# Side-chain swaps in a minibinder for a DUF4440 protein

The target is a DUF4440 domain-containing protein from Chthoniobacter.

Target sequence: MSRPFLIFTLLAVLFMGQVSRADEAADKEQLREIEKRSAASLVNGDFQMLGSIFAEEWTLVSDDGQVLSRQQIFGQLRNGDLRFTSYALGDLDLRIFGDTAIVIGRGAPHGEYRGERFETNELFTDTFIRVGGQWRCILSHTSTLPQ

Starting binder: MKKRRYKSRKKAKKLIREALRNKGNPKIISKLIKEIRKLEKKNGGFKGLSWFFLIAFSQLEKKL

Every structure and effect on binding here comes from a prediction model, so each is a plausible estimate and none is a measurement.

## Trial 1: Ile55 to Met

Ile55, in the binder's third helix, rests against the target's Tyr113. What happens when it becomes methionine?

The swap is predicted to strengthen binding, and the variant becomes the parent, the design on which further swaps are made. Met55 keeps Tyr113 and also reaches the target's Leu68 and Gln76. Its longer, flexible chain probably fills space that branched isoleucine cannot, though contacts also shift elsewhere.

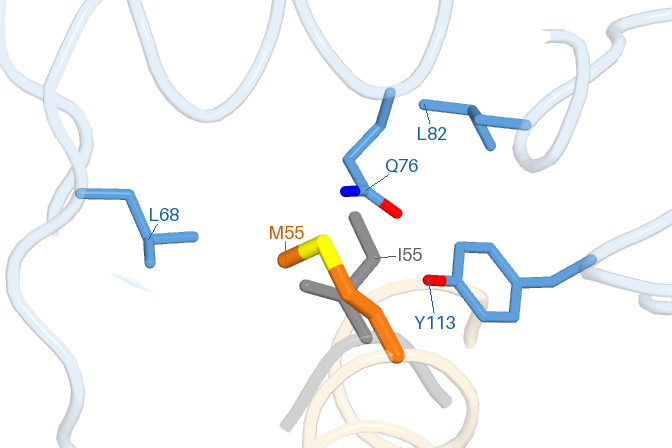
Ile55 to Met near the target's Leu68, Gln76, Leu82 and Tyr113, with the old side chain gray, the new one orange and target residues blue. In every panel, a dashed line is a polar contact in that particular model; some don't hold up in repeat predictions, and the text doesn't count them.

## Trial 2: Ser58 to Phe

One turn along, the binder's Ser58 touches the target's Tyr113 and hydrogen-bonds to Arg114. Is a ring worth more than that bond?

The result is a predicted gain, and Phe58 joins the parent. It lies against the target's Tyr113, Arg114 and Glu116, and this broader packing seems to outweigh the lost hydrogen bond.

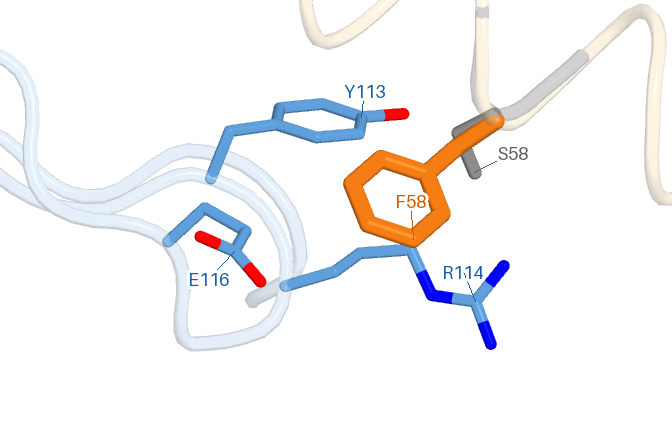
Ser58 to Phe, with the target's Tyr113, Arg114 and Glu116.

## Trial 3: Trp51 to Phe

The binder's Trp51, early in the third helix, sits among the target's Leu60, Leu82, Phe84, Pro109 and Phe118 and hydrogen-bonds to Glu122. How does a smaller aromatic fare?

It is predicted to destabilize the complex severely, so Trp51 stays. Phenylalanine loses both Leu60 and the bond to Glu122. It probably underfills this hydrophobic pocket, and it has no ring NH to donate.

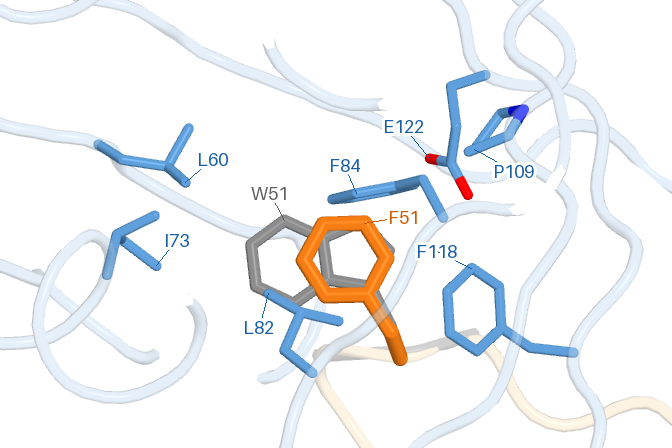
Trp51 to Phe, with the target's Leu60, Ile73, Leu82, Phe84, Pro109, Phe118 and Glu122.

## Trial 4: Arg17 to Met

From the binder's first helix, Arg17 hydrogen-bonds to the backbone of the target's Asp63 and leans on Asp64. What does an uncharged chain do here?

The variant is a poorer predicted binder and is dropped. Met17 only grazes Asp64 and makes no bond to Asp63. This acidic loop likely prefers a positively charged hydrogen-bond donor.

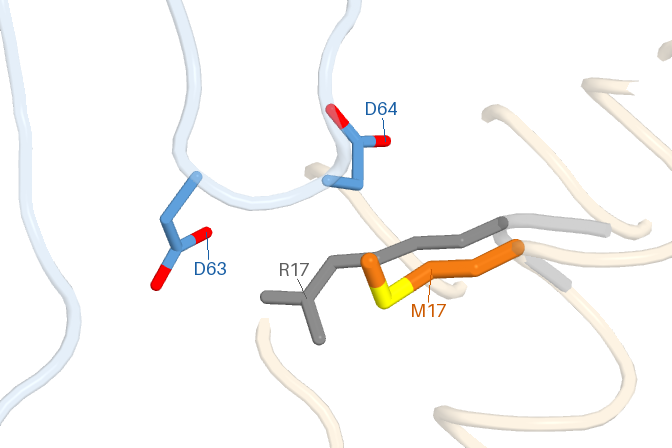
Arg17 to Met, with the target's Asp63 and Asp64.

## Trial 5: Ser50 to Met

Ser50, in the binder loop leading into the third helix, just brushes the target's Phe118, Thr120 and Thr144. What follows from lengthening it to methionine?

A large predicted loss follows, and the parent keeps serine. The variant cannot be placed reliably on the target, so no contacts explain the result. Methionine may crowd the approach to the Trp51 pocket.

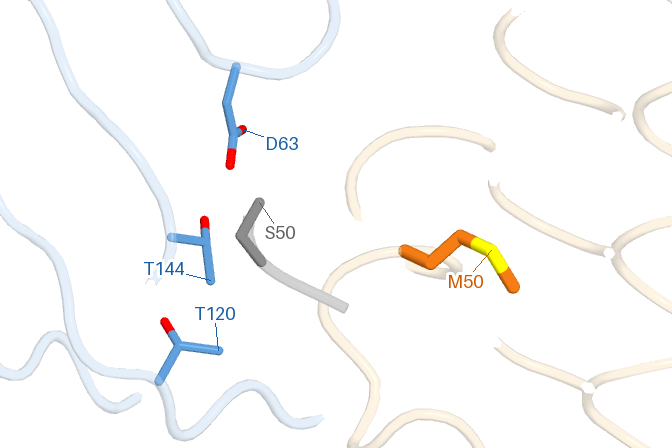
Ser50 to Met, laid onto the parent's pose, with the target's Asp63, Thr120 and Thr144.

## Trial 6: Phe46 to Trp

In the same binder loop, Phe46 lies against the target's Glu116. How does a larger ring compare?

Predicted binding is essentially unchanged, so Phe46 remains. Trp46 keeps the packing and adds a hydrogen bond to Glu116, but the binder's Leu20 and Phe53 lose contacts with the target's acidic loop. These changes may cancel.

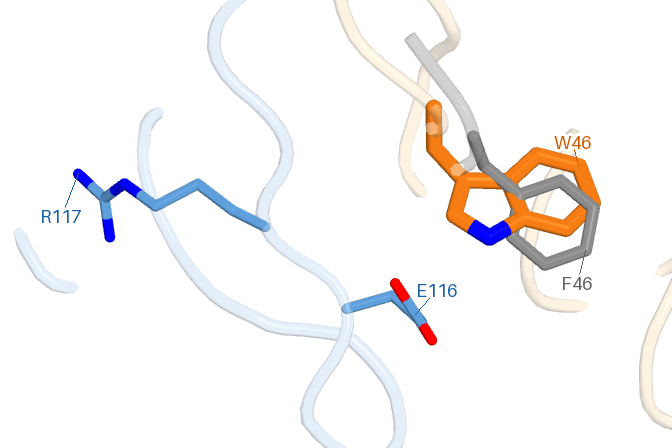
Phe46 to Trp, with the target's Glu116 and Arg117.

## Trial 7: Phe46 to Met

What if the binder's Phe46, resting on the target's Glu116, gives up its ring for methionine?

Again the predicted effect is negligible, and the parent stands. Met46 hardly reaches Glu116, while the backbone of the binder's Gly48 gains a hydrogen bond to the target's Gln147. With tryptophan also neutral, position 46 appears to contribute little.

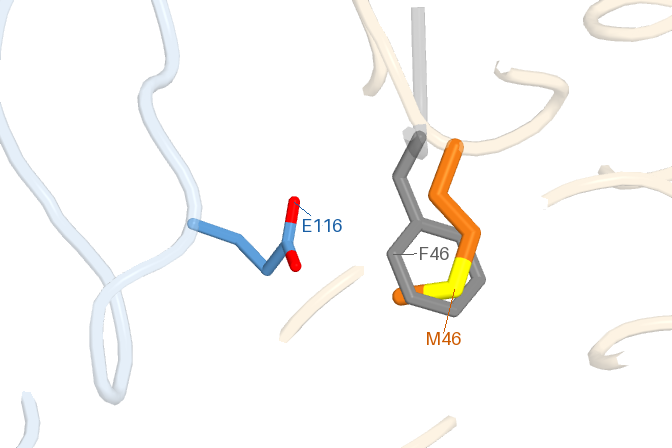
Phe46 to Met, with the target's Glu116.

## Trial 8: Lys62 to Asp

The binder's Lys62, near the end of the third helix, has no lasting contact with the target. What does reversing its charge do?

The swap is predicted to stabilize the complex and is carried forward. Asp62 forms a salt bridge with the target's Arg114. An acid likely finds attraction where lysine could offer only a like charge.

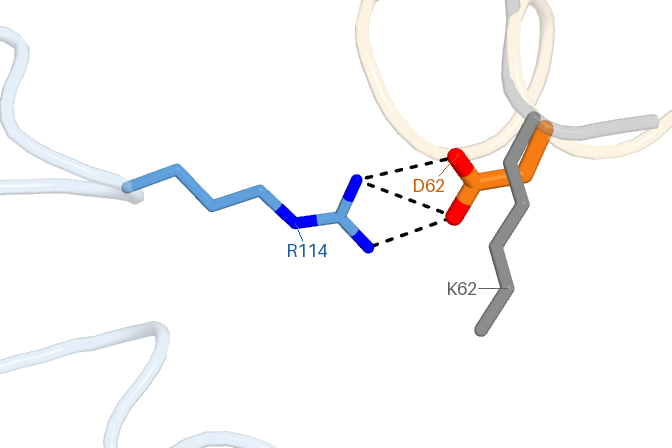
Lys62 to Asp, with the target's Arg114.

## Trial 9: Lys47 to Arg

Lys47, in the binder loop before the third helix, also lacks a steady partner on the target. Does arginine behave differently?

The variant is an equally good predicted binder, and Lys47 is retained. Arg47 finds no partner either, so the swap seemingly just exchanges positive charges away from the interface.

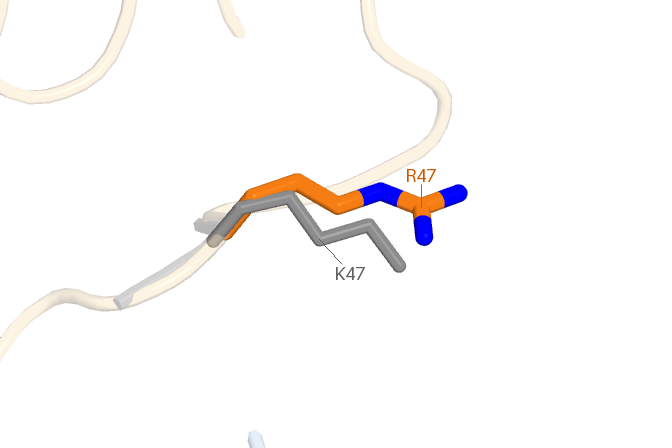
Lys47 to Arg, with no target residue near enough to be drawn.

## Trial 10: Leu54 to Ile

Leu54, in the binder's third helix, contacts the target's Tyr113, Glu116 and Phe118. Does the position of its branch matter?

There is no appreciable predicted gain or loss, and leucine stays. Ile54 holds Tyr113 and Glu116 but releases Phe118, which suggests that this last contact is dispensable.

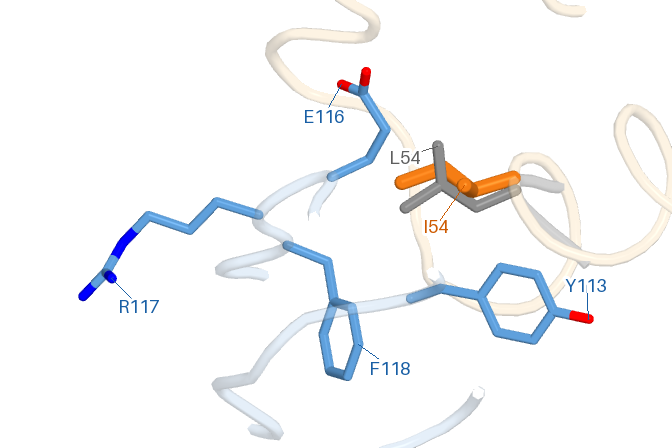
Leu54 to Ile, with the target's Tyr113, Glu116, Arg117 and Phe118.

## Trial 11: Met55 to Pro

The binder's Met55 spans the target's Leu68, Gln76 and Tyr113. What is the effect of proline?

It is predicted to weaken binding sharply and is discarded. No dependable bound arrangement emerges. Proline lacks methionine's reach and cannot donate a backbone hydrogen bond, so it probably distorts the helix that carries most of the interface.

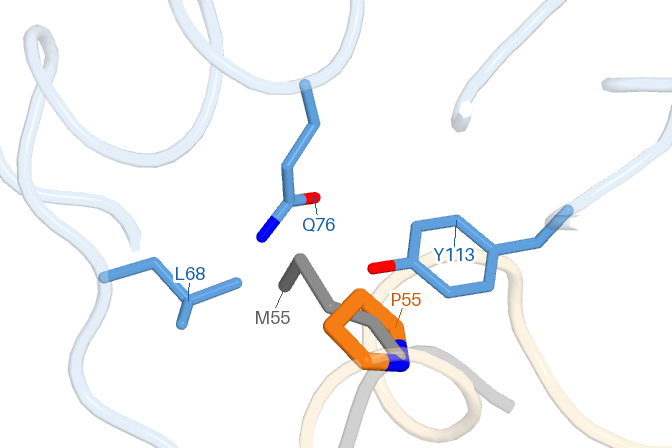
Met55 to Pro, laid onto the parent's pose, with the target's Leu68, Gln76 and Tyr113.

## Trial 12: Phe58 to Leu

The binder's Phe58 covers the target's Tyr113, Arg114 and Glu116. How does a nonaromatic hydrophobe compare?

Leucine brings a predicted loss, so Phe58 is kept. Leu58 touches Tyr113 and Arg114 but misses Glu116, as serine did. A broad, flat ring seems to suit this patch better than either.

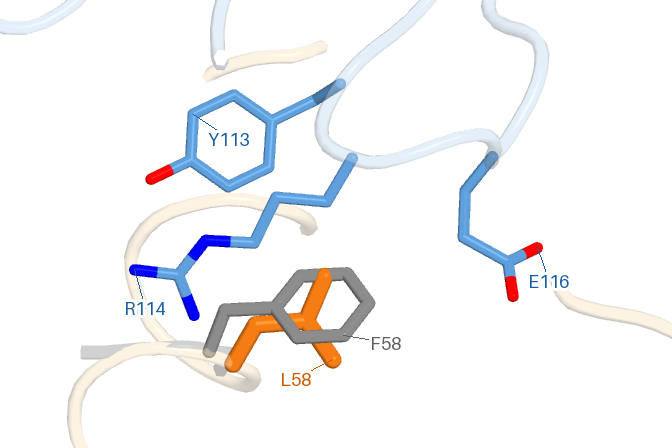
Phe58 to Leu, with the target's Tyr113, Arg114 and Glu116.

## Trial 13: Phe52 to Gln

Phe52, in the binder's third helix, sits on the target's strand residues Leu60, Ser62 and Thr142. What happens with a polar amide in its place?

This variant is a better predicted binder and becomes the parent. Gln52 trades the packing for a hydrogen bond to Thr142, and the binder's Lys23 gains one to the target's Gln66. The hydroxyl-bearing surface here plausibly favors a polar partner.

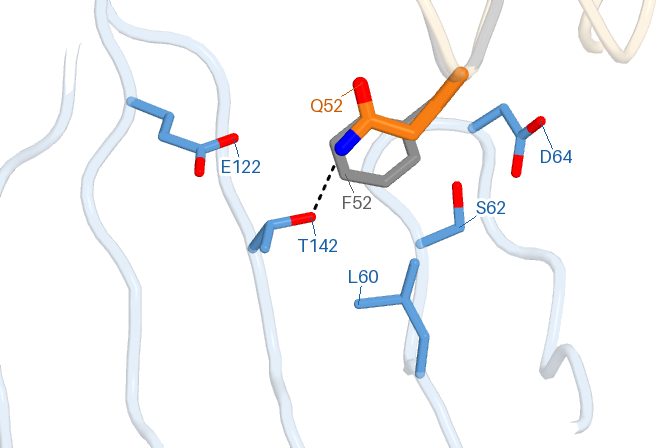
Phe52 to Gln, with the target's Leu60, Ser62, Asp64, Glu122 and Thr142.

## Trial 14: Ala56 to Ser

Ala56, in the middle of the binder's third helix, lightly touches the target's Asp64 and Gln66. What does adding a hydroxyl do?

The swap is predicted to destabilize the complex greatly, and alanine stays. The model finds no convincing placement, leaving the cause uncertain. Serine favors helices less than alanine does, and its hydroxyl may lack a partner.

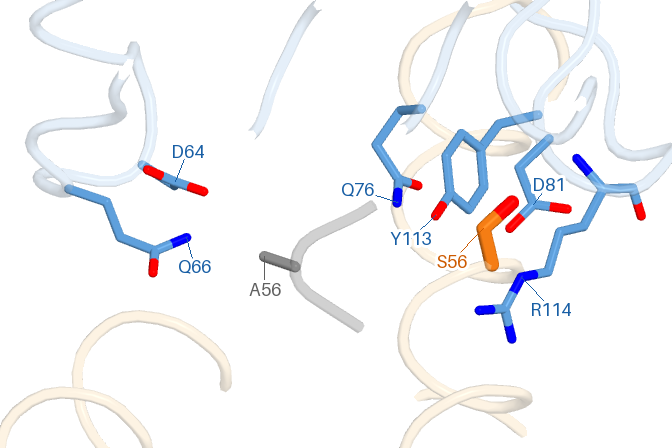
Ala56 to Ser, laid onto the parent's pose, with the target's Asp64, Gln66, Gln76, Asp81, Tyr113 and Arg114.

## Trial 15: Arg9 to Phe

Arg9, in the binder's first helix, makes glancing contact with the target's terminal Gln147. How does an aromatic fare here?

Predicted binding holds about level, and the parent is unchanged. Phe9 makes no steady target contact, so this position is probably too peripheral to matter much.

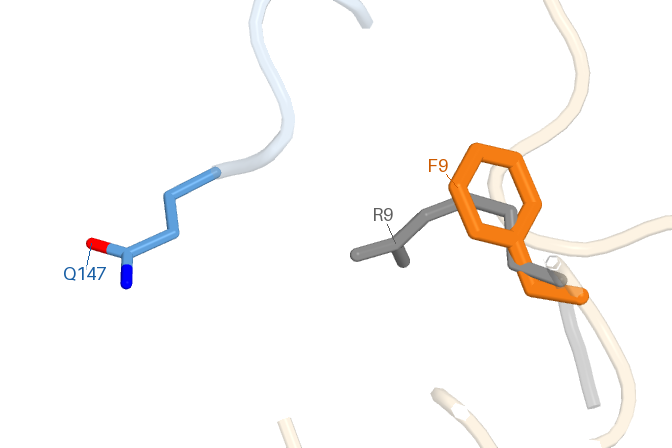
Arg9 to Phe, with the target's Gln147.

## Trial 16: Leu54 to Trp

The binder's Leu54 still meets the target's Tyr113, Glu116 and Phe118. What does a much bulkier side chain do?

The swap is predicted neither to strengthen nor to weaken binding appreciably, and is not adopted. Like isoleucine, Trp54 keeps Tyr113 and Glu116 and loses Phe118. Other contacts rearrange, including a new salt bridge from the binder's Arg37 to Glu116. The site appears to accept varied hydrophobic shapes.

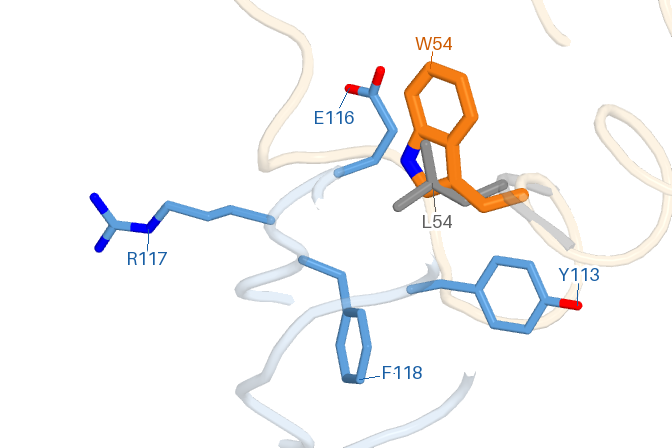
Leu54 to Trp, with the target's Tyr113, Glu116, Arg117 and Phe118.

## Trial 17: Ala56 to Val

The binder's Ala56 only skims the target's Asp64 and Gln66. What comes of a larger nonpolar residue?

Valine is predicted to weaken binding, so Ala56 remains. Val56 does pack against Gln66, and new contacts appear elsewhere, but the binder's Leu20, Lys23 and Phe53 each lose a contact in this region. Valine and serine are both larger than alanine and poorer helix formers, and either trait could be responsible.

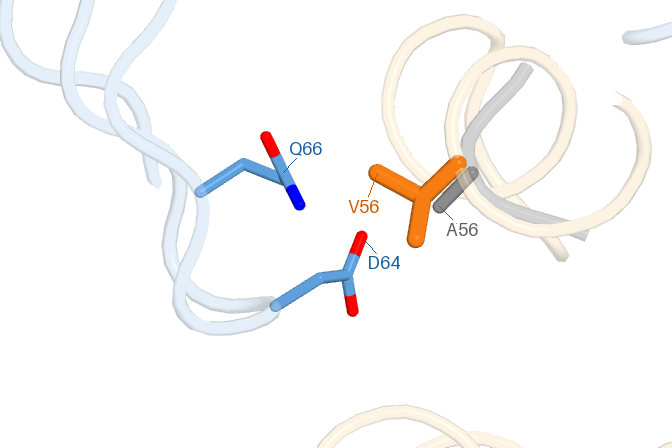
Ala56 to Val, with the target's Asp64 and Gln66.

## Trial 18: Leu20 to Lys

Leu20, in the binder's first helix, nestles against the target's Asp64 and Gln66. How does a positive charge fare beside this acidic loop?

The outcome is a predicted loss, and leucine is kept. Lys20 touches the target's Gly65 and hydrogen-bonds to Gln66 but forms no salt bridge. Meanwhile the binder's Lys23 loses Gln66, and its Phe53 leaves the target's Asp63 and Asp64. Leucine may help seat these neighbors.

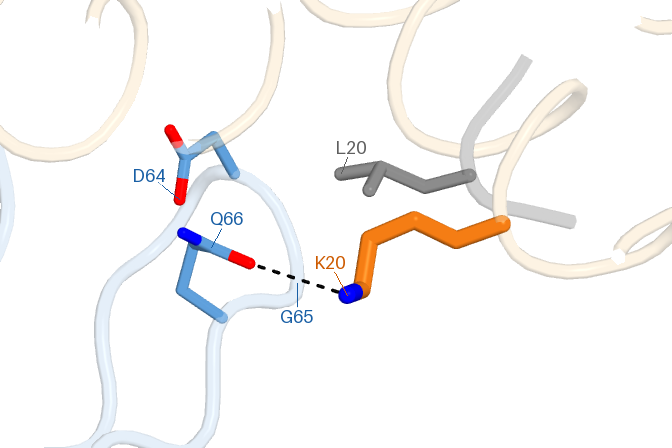
Leu20 to Lys, with the target's Asp64, Gly65 and Gln66.

## The final design

The best design carries Ile55 to Met, Ser58 to Phe, Lys62 to Asp and Phe52 to Gln. It is a far better predicted binder than the starting sequence, and its interface is modelled with confidence.

Final binder: MKKRRYKSRKKAKKLIREALRNKGNPKIISKLIKEIRKLEKKNGGFKGLSWQFLMAFFQLEDKL

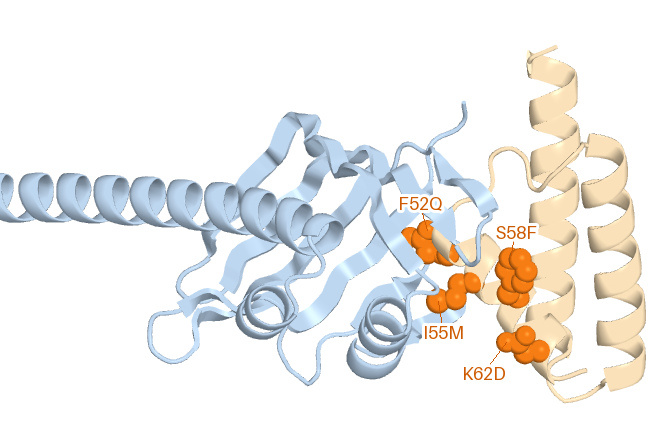
The final complex, with the target pale blue, the binder pale orange and side chains that differ from the start as orange spheres.

## What this target wants from a binder

The predictions favor an interface carried by the binder's third helix, with Trp51 filling the target's pocket of Leu60, Ile73, Leu82, Phe84, Pro109 and Phe118. Around the target's Tyr113, they favor a long, flexible hydrophobe at binder position 55 and an aromatic ring at 58, while 54 accepts leucine, isoleucine or tryptophan.

The favored polar residues each have a specific partner: the binder's Gln52 with the target's Thr142, its Asp62 with the target's Arg114, and its Arg17 with the backbone of the target's Asp63. Leucine at binder position 20 is preferred against the target's Asp64 and Gln66, where Phe53 also packs on Asp64. Binder positions 9, 46 and 47 seem indifferent to the swaps tried.

The predictions argue most strongly against shrinking Trp51, putting methionine at 50, proline at 55 or serine at 56. They also disfavor valine at 56, leucine at 58, methionine at 17 and lysine at 20, even where such a swap adds a contact of its own.